Engineer: The target is the ATP synthase epsilon chain from Planctomycetota: MIAATELRLVVVTPETTLIDQNVRSLQFPLFDGQIGVLPGRAPAVGRLGTGELHFDTGSGVERYFIEGGFLQIKGHIVTLLTNVAVPASQIDATKARAELAATQQMPVGTDEEYAAKQQAQESARRKIALKDGGHH

The starting design is a 93-residue minibinder: SKELQREFFDTMMGFADKYSDTLDKIKKLKRRGEDSSKSEKKLKKIIKEMRKTLEEYLKKNKEGGDPKELKELIEKFKTLADDLEELGDEAMN

The predicted pose of the binder on its target:
């Protein structure tokens, strides 16, 4: 058996390098709504979407909510830069539903305001989906 | 340091924005039926250098790297972001 080289997952936030560890596999949202899968199919450079990052450490699967950012893959190193990386266990579906409702107050008078409202709604919906469709 | 980490992150997100913008401009060349091959080659070169620089940054940062060396790499990312913007401007003209 040719041993699969483990991937090195590096997750960077504005505050710290939150994750830097070997993983056997990972999945993450892409900006266009598709899912990046490694080993498998992902662009070497691109924009991250908003939603679930999950990865297999060999001792279990870990799940995080991430909110946009930048993806770079070189060799076996996968680097994700994201504004938000929160363990799925810390996401509260009730709070996320309240967040979604609160987005109705956001202004839409400019294209920028409309886009910001859409992004906030997408973020809240993705948090809800992570908890409702998620792991046991 | 917290300041250096924030600067690195902000710099890379700025690079990501320029990459998206420049890629879109190059795609517009293709849609207009214009030759985009020169611009595509330049983009590949900038991205190759960014990937190499990021690998070096991550290695040095993990090793507890000298803040001056890390700052130099951040400045290189900024130069590469400027190169992206310049390429995008050329593609529009």
């Amino acid at each position: 058996m040719i041993a699969a080289t483990e991937l090195r997952l590096v997750v960077v936030t504005p505050e710290t390098t939150l994750i830097d560890q070997n993983v056997r596999s990972l999945q993450f949202p892409l900006f266009d709504g598709q899912i990046g899968v490694l080993p498998g199919r992902a662009p070497a450079v691109g924009r991250l979407g908003t939603g679930e990052l999950h990865f297999d450490t060999g001792s279990g699967v870990e799940r995080y909510f991430i909110e946009g950012g930048f993806l770079q893959i070189k060799g076996h190193i996968v680097t994700l830069l994201t504004n938000v990386a929160v363990p799925a266990s810390q996401i509260d579906a009730t709070k996320a539903r309240a967040e979604l409702a609160a987005t109705q107050q956001m202004p839409v008078g400019t294209d920028e305001e409309y886009a910001a409202k859409q992004q906030a709604q997408e973020s809240a919906r993705r948090k809800i989906a992570l908890k409702d469709g998620g792991h046991h | 340091s917290k300041e250096l980490q924030r600067e690195f992150f902000d710099t890379m997100m700025g690079f990501a924005d320029k990459y998206s913008d420049t890629l879109d401009k190059i795609k517009k060349l293709k849609r207009r039926g214009e030759d985009s091959s020169k611009s595509e080659k330049k983009l590949k070169k900038i991205i190759k250098e960014m990937r190499k620089t990021l690998e070096e940054y991550l290695k040095k940062n993990k090793e507890g790297g000298d803040p001056k060396e890390l700052k130099e790499l951040i400045e290189k990312f900024k130069t590469l972001a400027d190169d992206l913007e310049e390429l995008g401007d050329e593609a529009m003209n």

Where do they meet?

Analyst: Mostly on the target's strands. Binder helix 1 covers a hydrophobic patch around target Val12, Phe70 and Leu81, reaching from the Pro14 loop to Arg47. Helix 2 lies along target Val10, Gln72, Lys74 and Thr79. None of these binders has been made or tested; all structures and outcomes are computed. Each step compares a binder swap with the baseline, the best design so far.

Engineer: Is Q5R, in helix 1, neutral for binding?

Analyst: No, it's predicted to be detrimental. Binder Gln5 hydrogen-bonds to the backbone of target Thr13 and Thr16 and rests against Glu15 and Thr16. Arginine merely leans on Thr16, so the missing bonds are a likely cause.

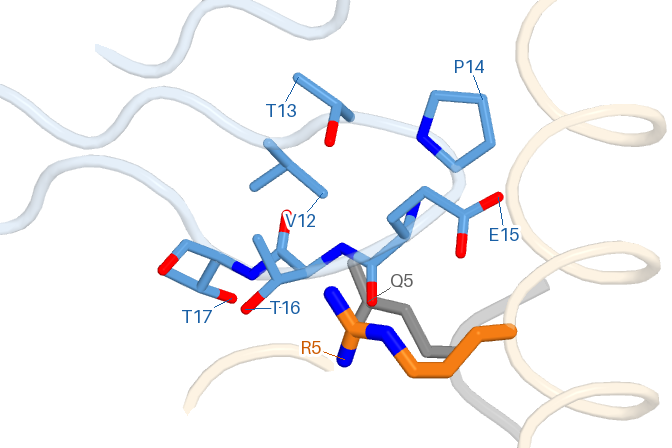
Q5R beside target Val12 through Thr17, with the old side chain gray, the new one orange and target residues blue. The close-ups each come from a single predicted structure, whose polar contacts are dashed; some don't hold up in repeat predictions, and the text doesn't count them.

Engineer: Does D17N compromise recognition of the target?

Analyst: No, predicted recognition is about the same, and the baseline stays. Binder Asp17, in helix 1, forms a salt bridge with target Arg47, which neutral asparagine only grazes. That bridge appears dispensable.

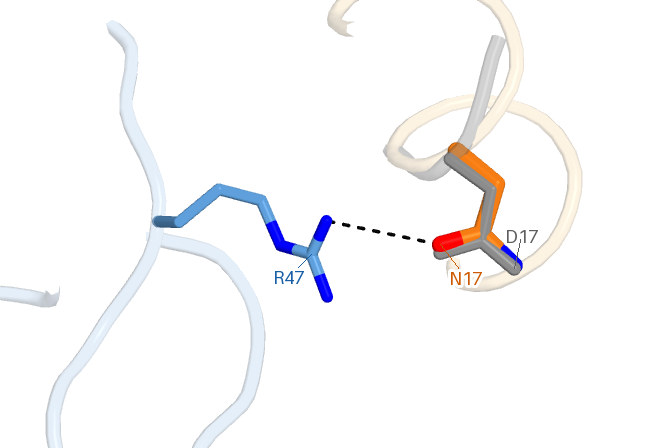
D17N beside target Arg47.

Engineer: Does binding get worse or better with F9Y?

Analyst: Neither, by the prediction. Binder Phe9, in helix 1, nestles between the target's Val12 to Pro14 and Leu81 to Asn83 stretches. Tyrosine loses Val12 but hydrogen-bonds to the Asn83 backbone, perhaps an even trade. Phenylalanine stays.

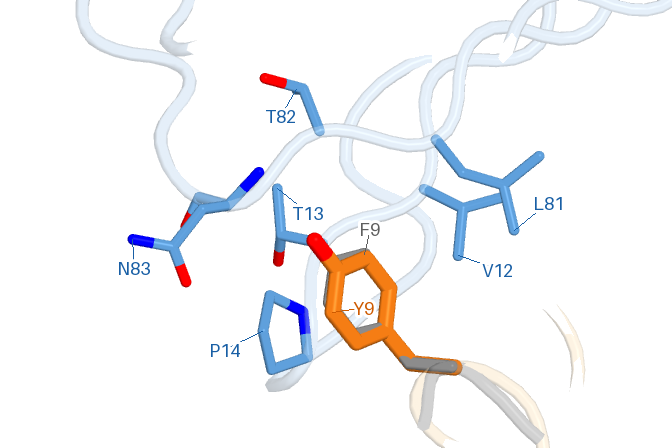
F9Y among target Val12, Pro14, Leu81 and Asn83.

Engineer: Is the Q5K variant a stronger or weaker binder than the baseline?

Analyst: Weaker, as modelled. Lysine touches target Pro14 in place of glutamine's contacts, and binder Arg6, Phe8 and Leu54 also lose contacts. Like arginine, it fails to replace the hydrogen bonds to the target backbone.

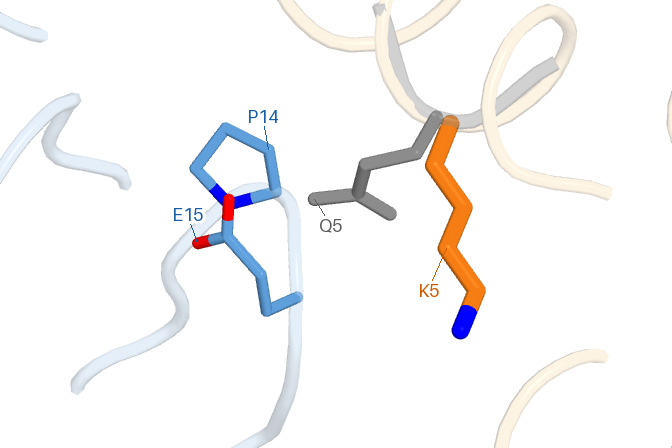
Q5K near target Pro14 and Glu15, with the old binder laid onto the new pose.

Engineer: Is F8W a neutral change?

Analyst: No, it's expected to hurt binding. Binder Phe8, in helix 1, spans target Val12 and Leu81, whereas tryptophan keeps only Val12. Binder Arg6 also leaves target Pro14. The larger ring probably fits this patch less well.

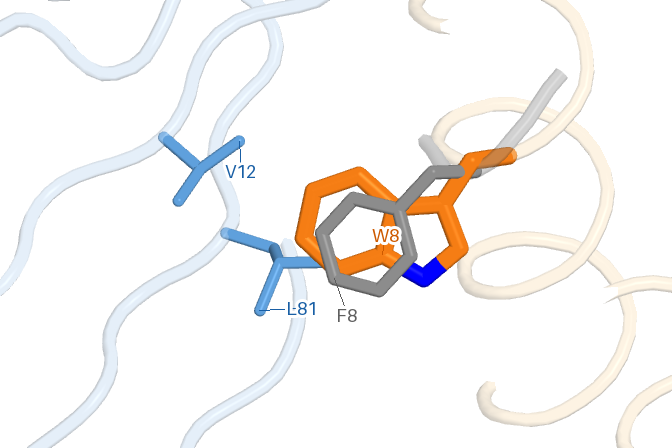
F8W beside target Val12 and Leu81.

Engineer: Does L58Y, in helix 2, compromise recognition?

Analyst: Yes, predicted recognition suffers. Leucine sits against target Val10 and Thr79, and tyrosine keeps both while adding Val12. The contacts don't explain the loss.

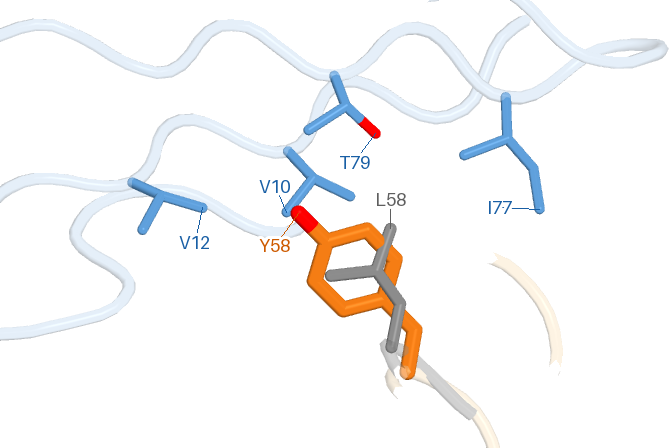
L58Y among target Val10, Val12, Ile77 and Thr79.

Engineer: Is binding worse or better with R51F?

Analyst: Far worse, the prediction says. Binder Arg51, in helix 2, lies against target Val45 and Gln72 and hydrogen-bonds to the Ile73 backbone. A phenyl ring cannot make that bond, but this variant's placement is too uncertain to say what it touches.

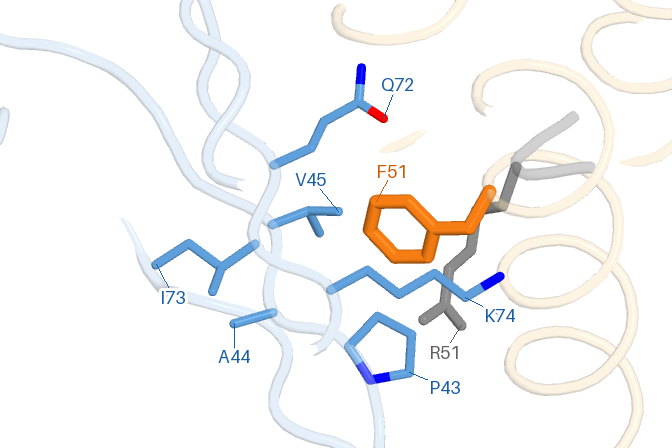
R51F near target Val45, Gln72, Ile73 and Lys74.

Engineer: Does S20D make a stronger or weaker binder?

Analyst: A much stronger one, as computed, and it becomes the baseline. Binder Ser20, in helix 1, hydrogen-bonds to target Arg47. Aspartate settles against that arginine and forms a salt bridge, so a well-placed negative charge likely explains the gain.

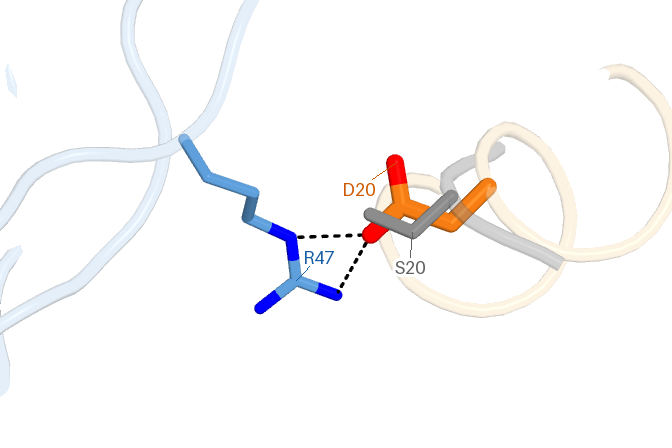
S20D beside target Arg47.

Engineer: With that carried forward, is K52E neutral for binding?

Analyst: Yes, it's predicted to be neutral, and it isn't kept. Lysine and glutamate at this helix 2 position both only skim target Lys74, probably too loosely for the charge reversal to matter.

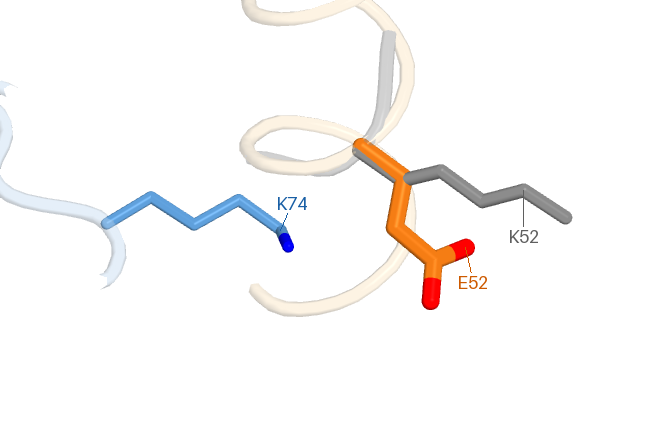
K52E near target Lys74.

Engineer: Does R51K compromise recognition?

Analyst: No, predicted recognition improves, and R51K joins S20D in the baseline. In this background, arginine and lysine both lie along target Gln72 and Lys74 and hydrogen-bond to the Ile73 backbone. Elsewhere, binder Arg6 loses target Pro14. Lysine's smaller tip may fit more easily, but the contacts leave the gain unexplained.

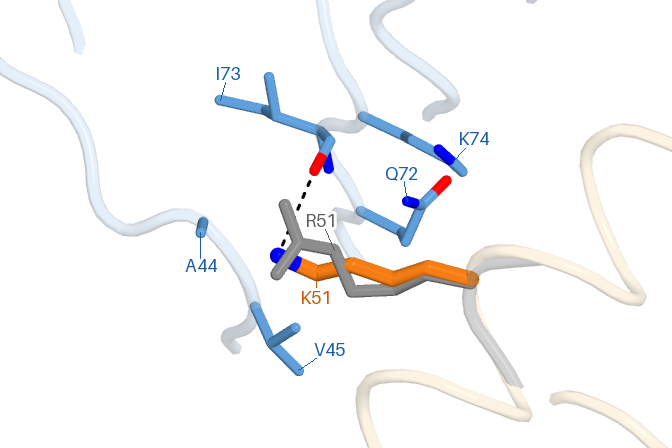
R51K near target Val45, Gln72, Ile73 and Lys74.

Engineer: Does F15Y make binding worse or better?

Analyst: Most likely neither, by the prediction, so the baseline holds. Either ring reaches from helix 1 to target Phe70. Binder Phe8 loses target Leu81, and binder Met50 loses target Phe70 and Gln72, without evident cost.

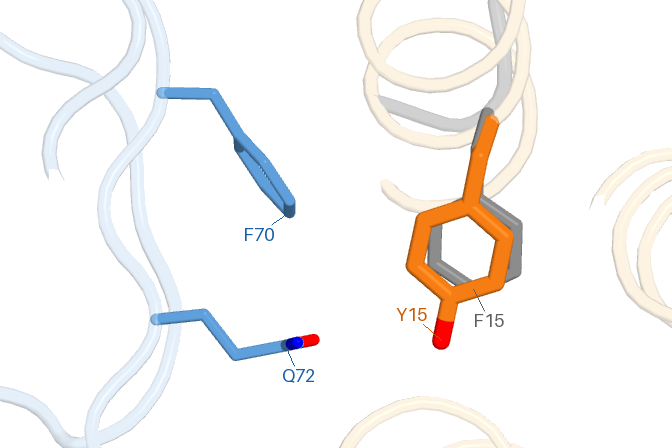
F15Y beside target Phe70 and Gln72.

Engineer: Is the Q5M variant stronger or weaker than the baseline?

Analyst: It's predicted to be weaker. Methionine resembles glutamine in size and still rests on target Glu15 and Thr16, but it lacks the bonds to the Thr13 and Thr16 backbone. That points to glutamine's amide as the useful feature.

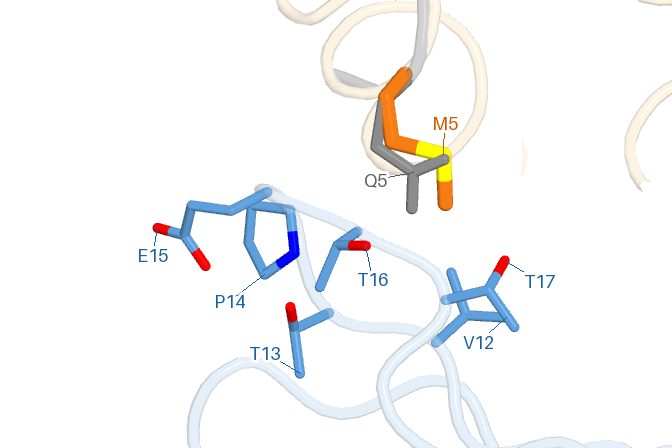
Q5M beside target Val12 through Thr17.

Engineer: Is Q5Y neutral as far as binding goes?

Analyst: No, it's computed to be highly detrimental. Tyrosine adds contact with target Val12 and Pro14, bonds to the Thr16 and Thr17 backbone and the Thr17 side chain, and loses the Thr13 bond. Every replacement tried here loses that bond, suggesting glutamine's geometry matters, though the size of this drop is unexplained.

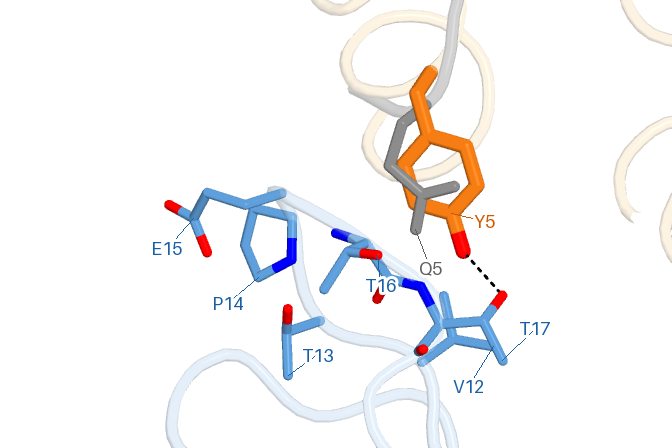
Q5Y beside target Val12 through Thr17.

Engineer: Does D20G compromise recognition?

Analyst: Yes, severely, in the prediction. Binder Asp20's salt bridge to target Arg47 disappears, and glycine makes no lasting contact. This supports the charge pairing's importance, although glycine may also loosen the helix.

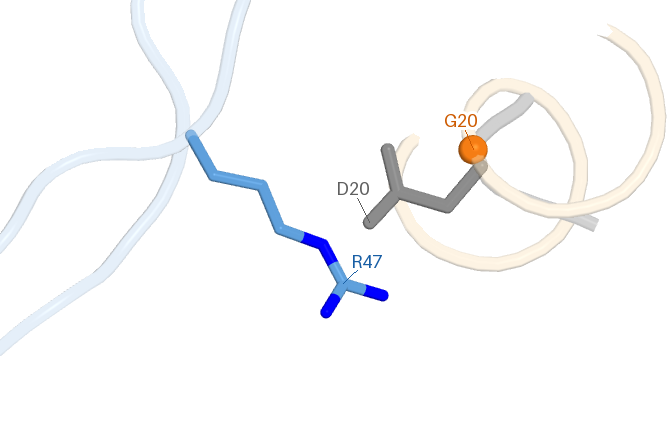
D20G beside target Arg47.

Engineer: Does binding get worse or better with A16L?

Analyst: Neither is expected, and alanine stays. Both side chains reach from helix 1 to target Arg47 and Phe70. Binder Arg6 and Leu58 gain contacts while binder Phe8 loses target Leu81. There seems to be room for bulk but no reward.

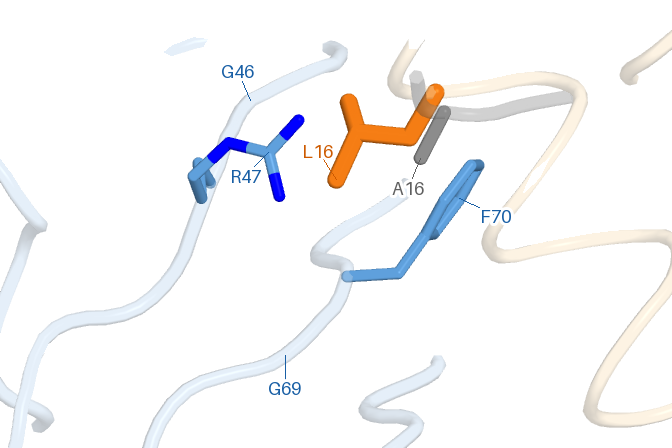
A16L beside target Gly46, Arg47, Gly69 and Phe70.

Engineer: Is L54Y a stronger or weaker binder than the baseline?

Analyst: Weaker, as modelled. Binder Leu54, in helix 2, meets target Gln72 and Thr79. Tyrosine keeps both and hydrogen-bonds to Thr79, but binder Lys51 loses target Gln72, and binder Leu58 picks up target Arg8 and Ile77. The ring may be crowding its neighbours.

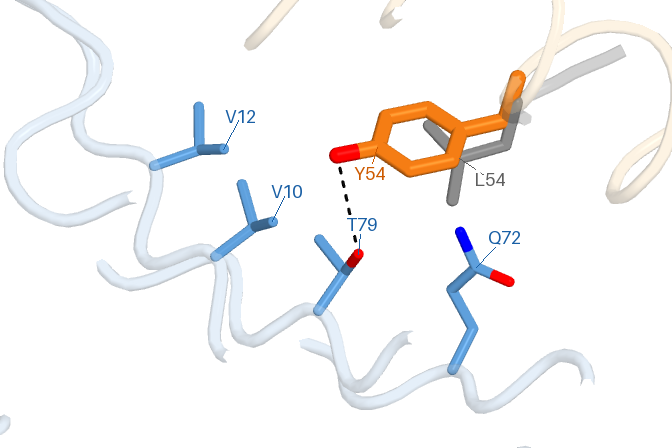
L54Y among target Val10, Val12, Gln72 and Thr79.

Engineer: Is K62Y a neutral swap?

Analyst: No, predicted binding is far worse. Binder Lys62, in helix 2, sits near target Arg8, another positive charge. Tyrosine removes that pairing and touches target Val12, but the binder shifts. Despite new contacts elsewhere, binder Gln5 loses its bonds to the target's Thr13 and Thr16 backbone, which plausibly outweighs any relief from repulsion.

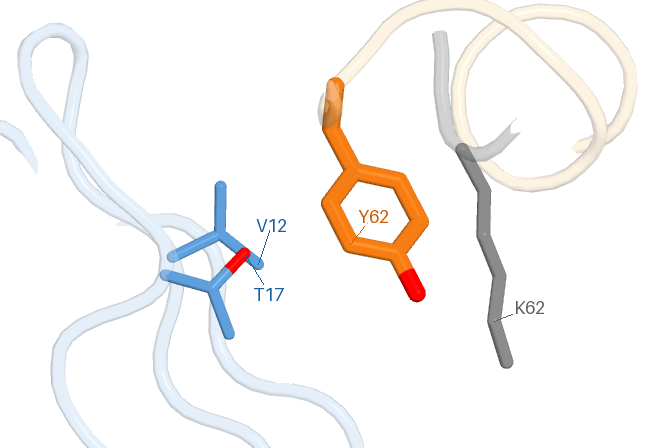
K62Y near target Val12 and Thr17, with the old binder laid onto the new pose.

Engineer: Which design comes out best overall?

Analyst: The one carrying S20D and R51K, predicted to bind far better than the start, with a confidently modelled interface: SKELQREFFDTMMGFADKYDDTLDKIKKLKRRGEDSSKSEKKLKKIIKEMKKTLEEYLKKNKEGGDPKELKELIEKFKTLADDLEELGDEAMN

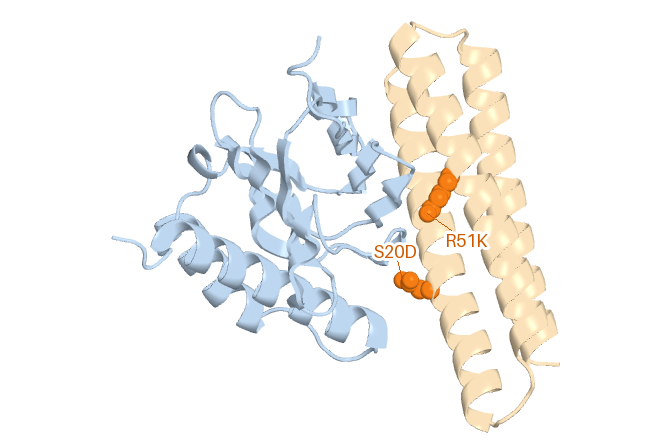
The final complex, with the target pale blue, the binder pale orange and the S20D and R51K side chains as orange spheres.

Engineer: What does this target want from a binder?

Analyst: The predictions favor a hydrophobic centre edged by precise polar contacts. On the binder, that means glutamine at position 5 for the target's Thr13 and Thr16 backbone, aspartate at 20 for target Arg47, and lysine at 51 for the target's Ile73 backbone. Between them, binder Phe8, Phe9, Phe15, Leu54 and Leu58 cover the strands. Binder Met12, Met13 and Met50 also meet target Phe70, and binder Glu55 pairs with target Lys74, though no swap probes those roles.

Tyrosine appears tolerated at binder positions 9 and 15, as do leucine at 16, asparagine at 17 and glutamate at 52. The predictions argue against replacing binder Gln5, removing the Asp20 side chain, putting tryptophan at 8, or introducing aromatic rings at 51, 54, 58 or 62, even where a ring adds contacts.